Q: The target is endoribonuclease YbeY from Myxococcia: MPVTLLRRRRKGAAGGSTLVVRRAVLEALADASAEARSVAVLLTDDAEIRGLNAGFRGFDKPTDVLAFALDDAGESAEAAPTEGESAKGEGELGDIVISVERARSQAASRRVTLDSELELLAVHGALHLLGYDHDVPARAKRMRAKTRAIRARLRRGRT

The starting minibinder is: MPFTVIVFRPLKSENPDYLRLRVTEYIYDEERDDVTVETYTVDIPISSLSPEFLMYLRRLLRRR

A: None of these binders has been made or assayed; all structures and binding effects are predictions.

Q: Would you expect the binder mutations p.Phe3Tyr, p.Leu11Ala and p.Tyr28Glu to loosen its hold on the target?

A: Yes, the predicted hold loosens, so the starting design remains the running best. On the binder's second strand, Tyr28 lies against target His124 and His134 and hydrogen-bonds to His128 and His134, whereas glutamate reaches only His124. Binder position 3 loses its contact with target His124, and the shortened loop residue 11 gives up target Ser76 and Ala77. Any of these losses could contribute.

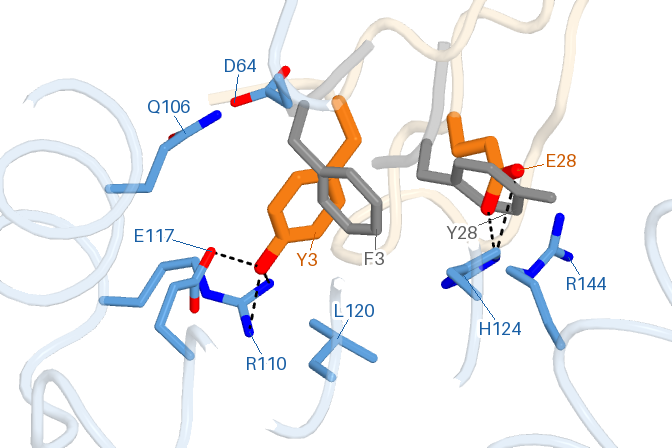
The sites of p.Phe3Tyr and p.Tyr28Glu, with old side chains gray, new ones orange, and target residues including Asp64, Leu120 and His124 blue. The close-ups each come from a single predicted structure, whose polar contacts are dashed; the description keeps to bonds found in a majority of the models.

Q: Following p.Ile6Val, p.Leu57Ala and p.Leu60Met, how does the binder compare with the running best?

A: It is predicted to bind better and becomes the running best, carrying all three mutations forward. Binder Val6 keeps the first strand's backbone pairing with target Val65 and Ala67, though it loses Thr63. In the binder's helix, Ala57 grazes target Phe56 where leucine had no lasting contact, and Met60 reaches target Phe68 as well as Leu70. Flexible methionine may fit that hydrophobic patch better, but its contribution isn't isolated.

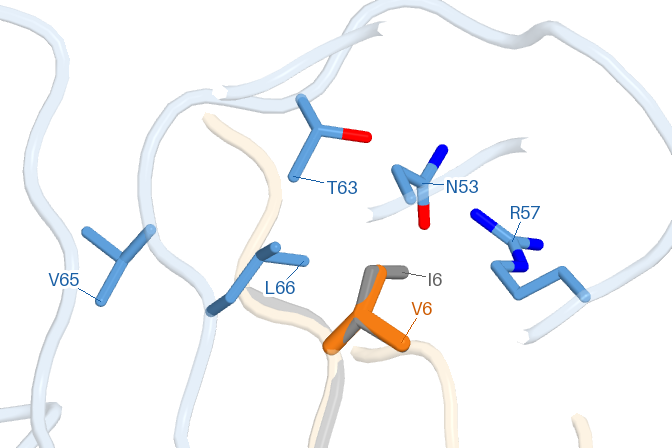
The p.Ile6Val site beside target Arg57, Thr63, Val65 and Leu66.

Q: Should I expect p.Arg22Lys, p.Tyr28Gly and p.Ile44Leu to leave binding intact, or change it?

A: Expect a change for the worse, so the mutant is dropped. Glycine at binder position 28 removes the tyrosine's contacts with the target histidines, and binder Tyr26 loses target Asp133. Binder position 22 gives up only glancing contacts, while position 44 still rests on target Phe56. The missing ring is the likeliest cause.

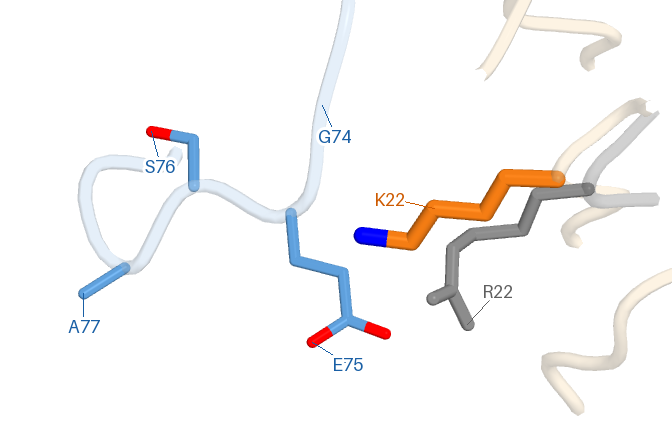
The p.Arg22Lys site with target Gly74, Glu75, Ser76 and Ala77.

Q: Tell me whether the p.Phe53Tyr mutant gains or loses affinity.

A: Neither; predicted affinity is about the same, and the running best stands. This helix residue keeps target Gly51 and Leu52 but leaves Gly55 and Phe56. Binder Leu49 and Tyr56 pick up contact with target Phe56, which may compensate.

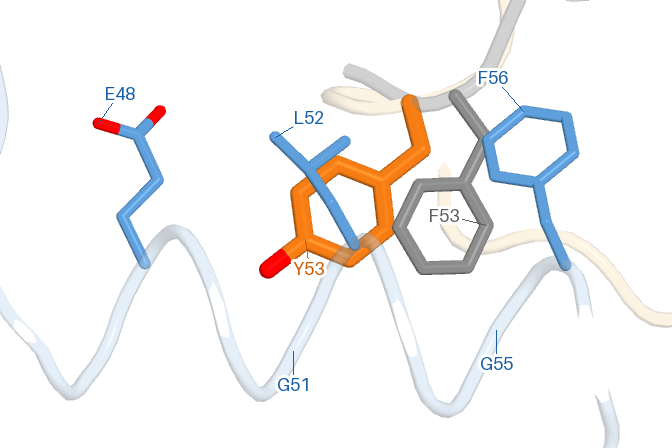
The p.Phe53Tyr site with target Gly51, Leu52, Gly55 and Phe56.

Q: What's the binding verdict on p.Met1Gly?

A: Indifferent: no real change is predicted, and methionine stays. At the binder's tip, it lies against target Gln106 and Ser109 and makes a backbone hydrogen bond to Arg110. Glycine offers just a backbone hydrogen bond to target Ser109, suggesting that this side chain adds little.

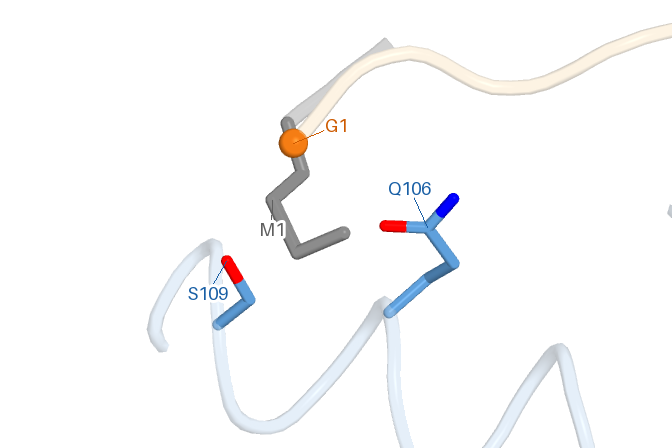
The p.Met1Gly site near target Gln106 and Ser109.

Q: Does p.Tyr28Met make this a better or a worse binder?

A: A worse one in the predictions, so tyrosine is retained. Methionine still touches target His124 and His134, but the hydrogen bonds to His128 and His134 disappear. This mutation stands alone, so the loss traces to binder position 28. Greasy bulk is apparently insufficient among these histidines, which seem to suit a ring bearing a hydroxyl.

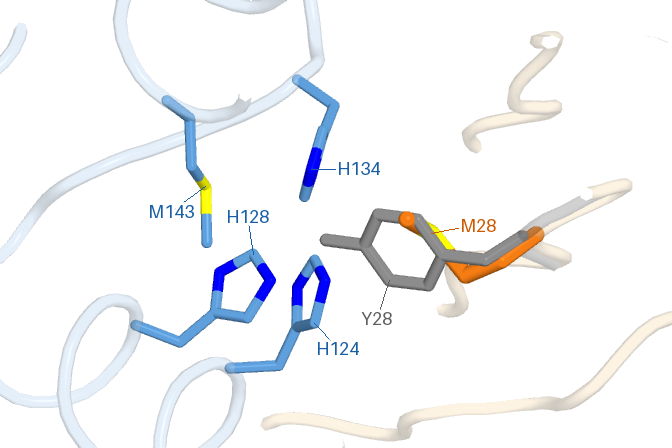
The p.Tyr28Met site among target His124, His128, His134 and Met143.

Q: Would you expect p.Arg64Lys to loosen the hold?

A: No, the modelled hold is essentially unchanged, and the mutation isn't kept. Both side chains are positive, and neither makes a lasting target contact from the binder's C-terminus.

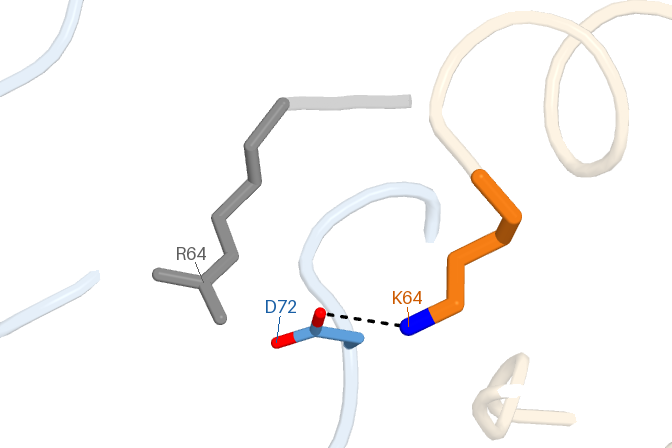
The p.Arg64Lys site and target Asp72, with the old binder overlaid on the new pose.

Q: With p.Phe3Tyr, p.Val6Ile and p.Tyr40Arg, how does binding compare with the running best?

A: It is predicted to be comparable, so none is adopted. Binder Tyr3 keeps the phenylalanine's packing and adds a hydrogen bond to target His124. Binder Ile6 trades target Arg57 for Phe59 and Thr63, while Arg40, on the binder's third strand, hydrogen-bonds to target Arg57 as tyrosine did, now to its backbone. Binder Glu25 loses its salt bridge to target Lys61, and binder Tyr28 its hydrogen bond to target His134, so gains and losses may cancel.

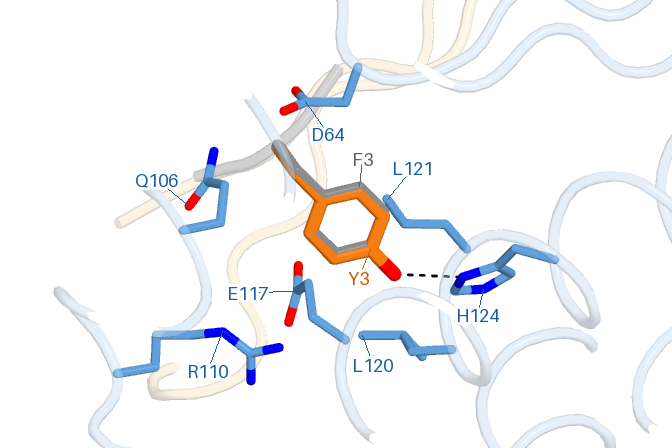
The p.Phe3Tyr site with target Asp64, Leu120, Leu121 and His124.

Q: Should p.Tyr26Thr leave binding intact, or change it?

A: It is predicted to leave it intact, and the running best stays. On the second strand, binder Tyr26 covers target His128, Asp133 and His134 and hydrogen-bonds to Asp133. Threonine merely brushes those histidines, so this extensive contact appears dispensable.

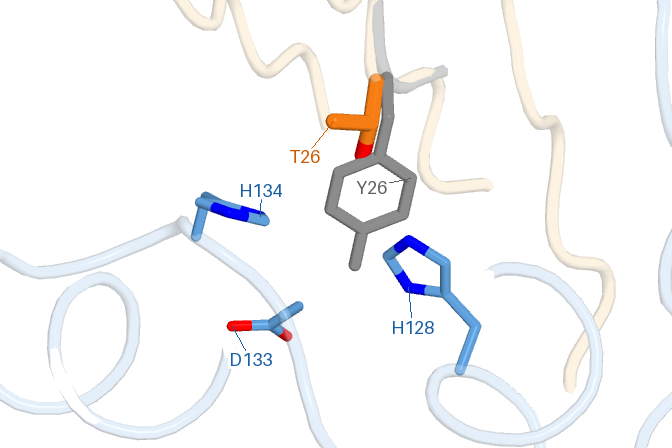
The p.Tyr26Thr site beside target His128, Asp133 and His134.

Q: Does the p.Phe8Leu mutant gain or lose affinity?

A: It gains predicted affinity and becomes the running best. On the first strand, binder Leu8 preserves the backbone pairing with target Ala67 and Ala69 and still nestles against Phe56, Leu66 and Phe68. It no longer touches target Arg57, and binder Val6 gains target Thr63. A smaller hydrophobic side chain may sit more comfortably between the target's rings, though the contacts alone don't establish why.

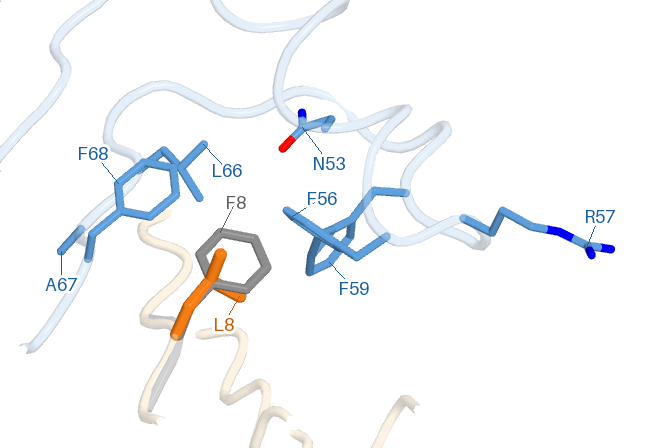
The p.Phe8Leu site among target Phe56, Arg57, Leu66 and Phe68.

Q: What's the verdict on p.Arg22Thr?

A: Indifferent: computed binding hardly moves, and arginine stays. In the running best, this second-strand residue lies along target Ala73 and Ala77 and hydrogen-bonds to the Ala79 backbone. Threonine lets go of that loop. Either those contacts matter little, or a new salt bridge from binder Asp33 to target Arg144 offsets them.

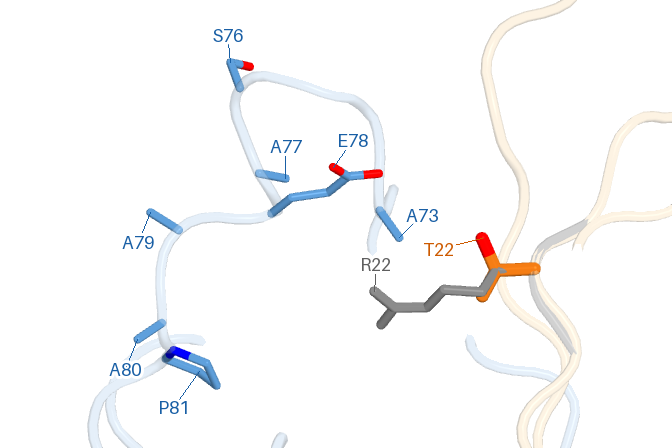
The p.Arg22Thr site with target Ala73, Ala77 and Ala79.

Q: Do p.Val23Leu, p.Tyr26Gly and p.Glu52His make a better or a worse binder?

A: A worse binder, by prediction, and they are discarded. Binder Leu23 newly reaches target Phe56, and binder His52 engages target Glu48 and Leu52 where glutamate only skimmed Leu52. Binder Gly26 loses nearly all the tyrosine's contacts, but so did threonine without penalty. Glycine's flexibility may unsettle the strand, although the other mutations could also be responsible.

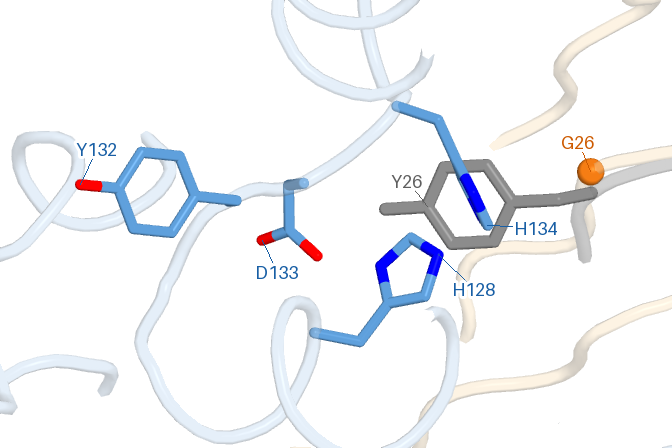
The p.Tyr26Gly site with target His128, Tyr132, Asp133 and His134.

Q: Would you expect p.Pro10Asn, p.Arg22Tyr and p.Thr41Ile to loosen the hold?

A: No, the predicted hold is much the same, and the running best stands. Binder Asn10 exchanges proline's contact with target Asp72 for a backbone hydrogen bond with Ala73. Binder Tyr22 retains only target Ala77, which binder position 41 stops brushing. This target loop seems to tolerate several arrangements.

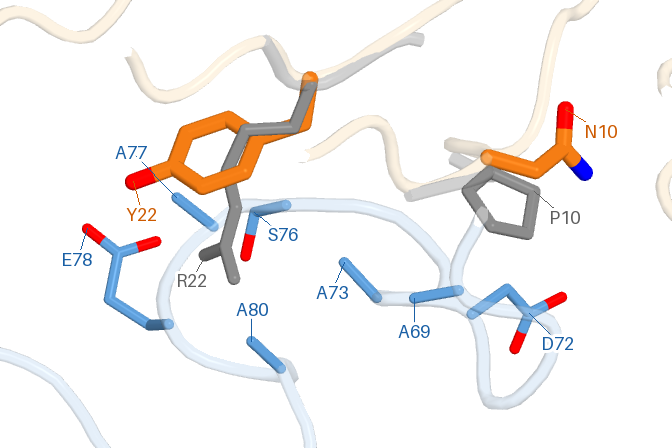
The p.Pro10Asn and p.Arg22Tyr sites with target Asp72, Ala73, Ser76 and Ala77.

Q: Following p.Lys12Arg, how does the binder compare?

A: Its modelled binding is comparable, so lysine remains. This loop position keeps its positive charge and stays peripheral: lysine grazes target Glu75, and arginine grazes Gly74 too.

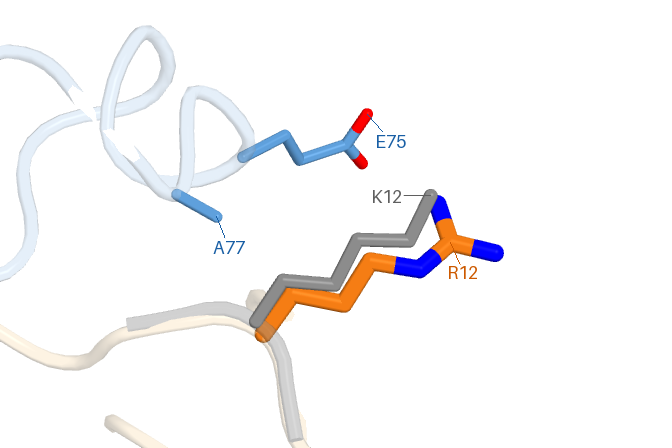
The p.Lys12Arg site near target Glu75 and Ala77.

Q: Should I expect p.Val42Ile to change binding?

A: Expect it to stay intact; the mutation isn't carried forward. The extra carbon on the third strand turns a faint touch on target Phe56 into firmer packing, apparently too little to matter.

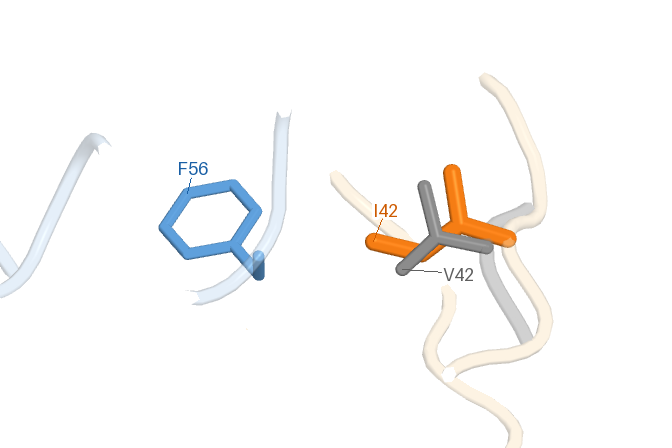
The p.Val42Ile site beside target Phe56.

Q: Tell me whether the mutant with p.Leu8Phe, p.Met55Gly and p.Arg58Glu gains or loses affinity.

A: It loses predicted affinity and is set aside. Binder Phe8 regains target Arg57, reversing a mutation that helped on its own. Binder positions 55 and 58 make no stable target contact before or after, yet their helix loses contacts with target Phe68 and Val97 and a hydrogen bond to Leu70. The reversal probably contributes, and glycine may also weaken the helix.

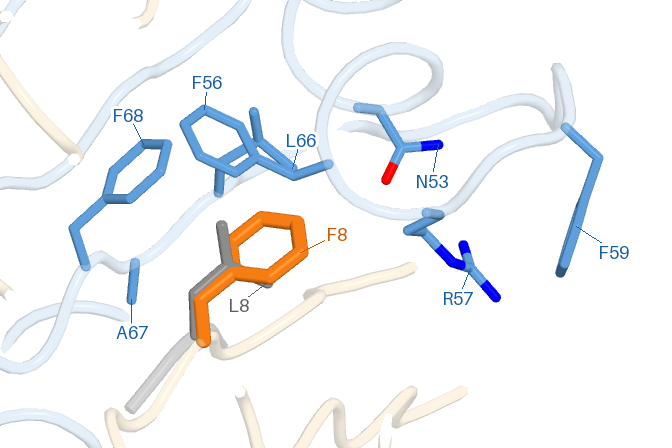
The p.Leu8Phe site among target Phe56, Arg57, Leu66 and Phe68.

Q: What's the binding verdict on p.Glu25Arg, p.Tyr28Leu and p.Glu30Leu?

A: Unfavorable: weaker binding is predicted, so the running best stays. Binder Arg25 replaces a salt bridge to target Lys61 with a meeting of like charges. Binder Leu28 touches only target His134 and lacks the tyrosine's hydrogen bonds, while Leu30, in a binder loop, settles more firmly on target Leu120. Repulsion and the lost tyrosine are both plausible causes.

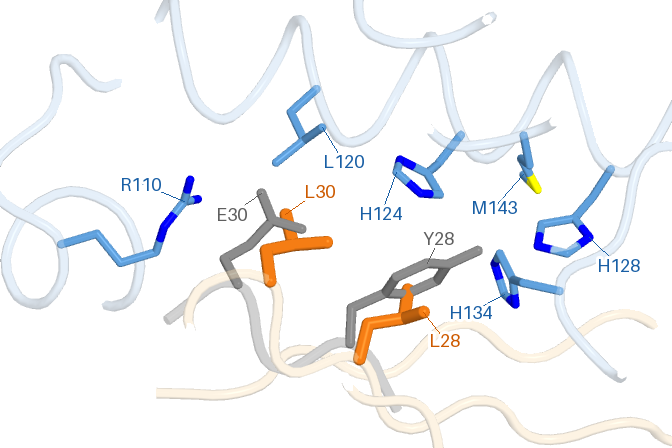
The p.Tyr28Leu and p.Glu30Leu sites with target Leu120, His124, His128 and His134.

Q: Do p.Arg22Ile, p.Tyr40Glu and p.Arg63Lys turn this into a better or a worse binder?

A: Neither; it stays comparable in the predictions and isn't adopted. Binder position 40, previously without a stable contact, gains a salt bridge to target Arg57. Binder Lys63 still touches target Leu70 but loses arginine's hydrogen bond to that backbone and its salt bridge to Asp71. Binder Ile22 keeps only target Ala77. These changes may balance.

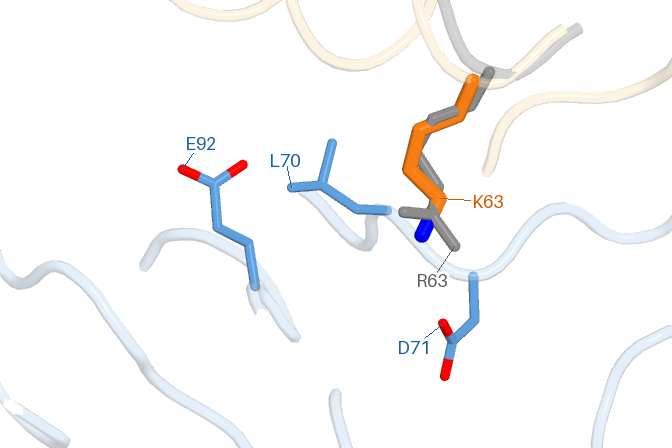
The p.Arg63Lys site with target Leu70, Asp71 and Glu92.

Q: Which design is best overall?

A: The one carrying p.Ile6Val, p.Phe8Leu, p.Leu57Ala and p.Leu60Met. It is predicted to bind far better than the start, with a confidently modelled interface.

Its sequence is: MPFTVVVLRPLKSENPDYLRLRVTEYIYDEERDDVTVETYTVDIPISSLSPEFLMYARRMLRRR

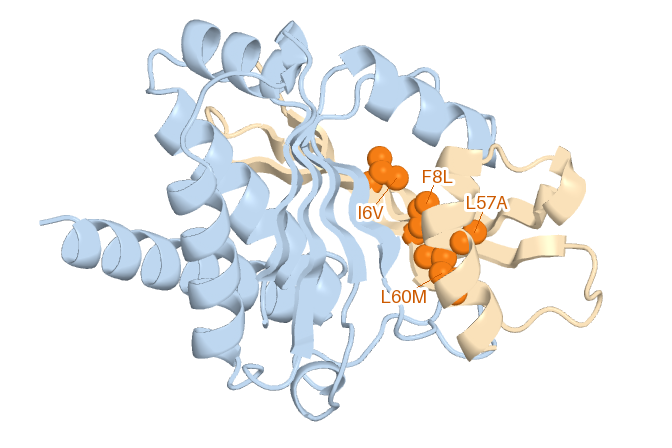
The whole final complex, with the target pale blue, the binder pale orange, and side chains that differ from the start as orange spheres.

Q: What does this target want from a binder?

A: The predictions favor a strand whose backbone, at binder positions 4, 6 and 8, pairs with the target from Asp64 to Ala69. Leucine is preferred over phenylalanine at position 8, against target Phe56, Leu66 and Phe68. The best design has a small branched side chain at binder position 6 and an aromatic ring at position 3, facing target Leu120, Leu121 and His124.

They also favor binder Tyr28 against the target histidines: every mutant replacing it fares worse, though only methionine isolates the effect. In the binder's helix, Phe53, Tyr56 and Met60 cover the hydrophobic surface around target Leu52, Phe56 and Phe68, while binder Arg59 and Arg63 meet acidic target residues. Support for binder Val6, Ala57 and Met60 applies to them as a set.

Binder positions 1, 12, 22, 42 and 64 tolerate the single mutations tried, as position 26 does threonine and position 53 tyrosine. The predictions argue against replacing binder Tyr28 or restoring Phe8 and, less certainly because other mutations came along, against glycine at binder positions 26 and 55 or a positive charge facing target Lys61.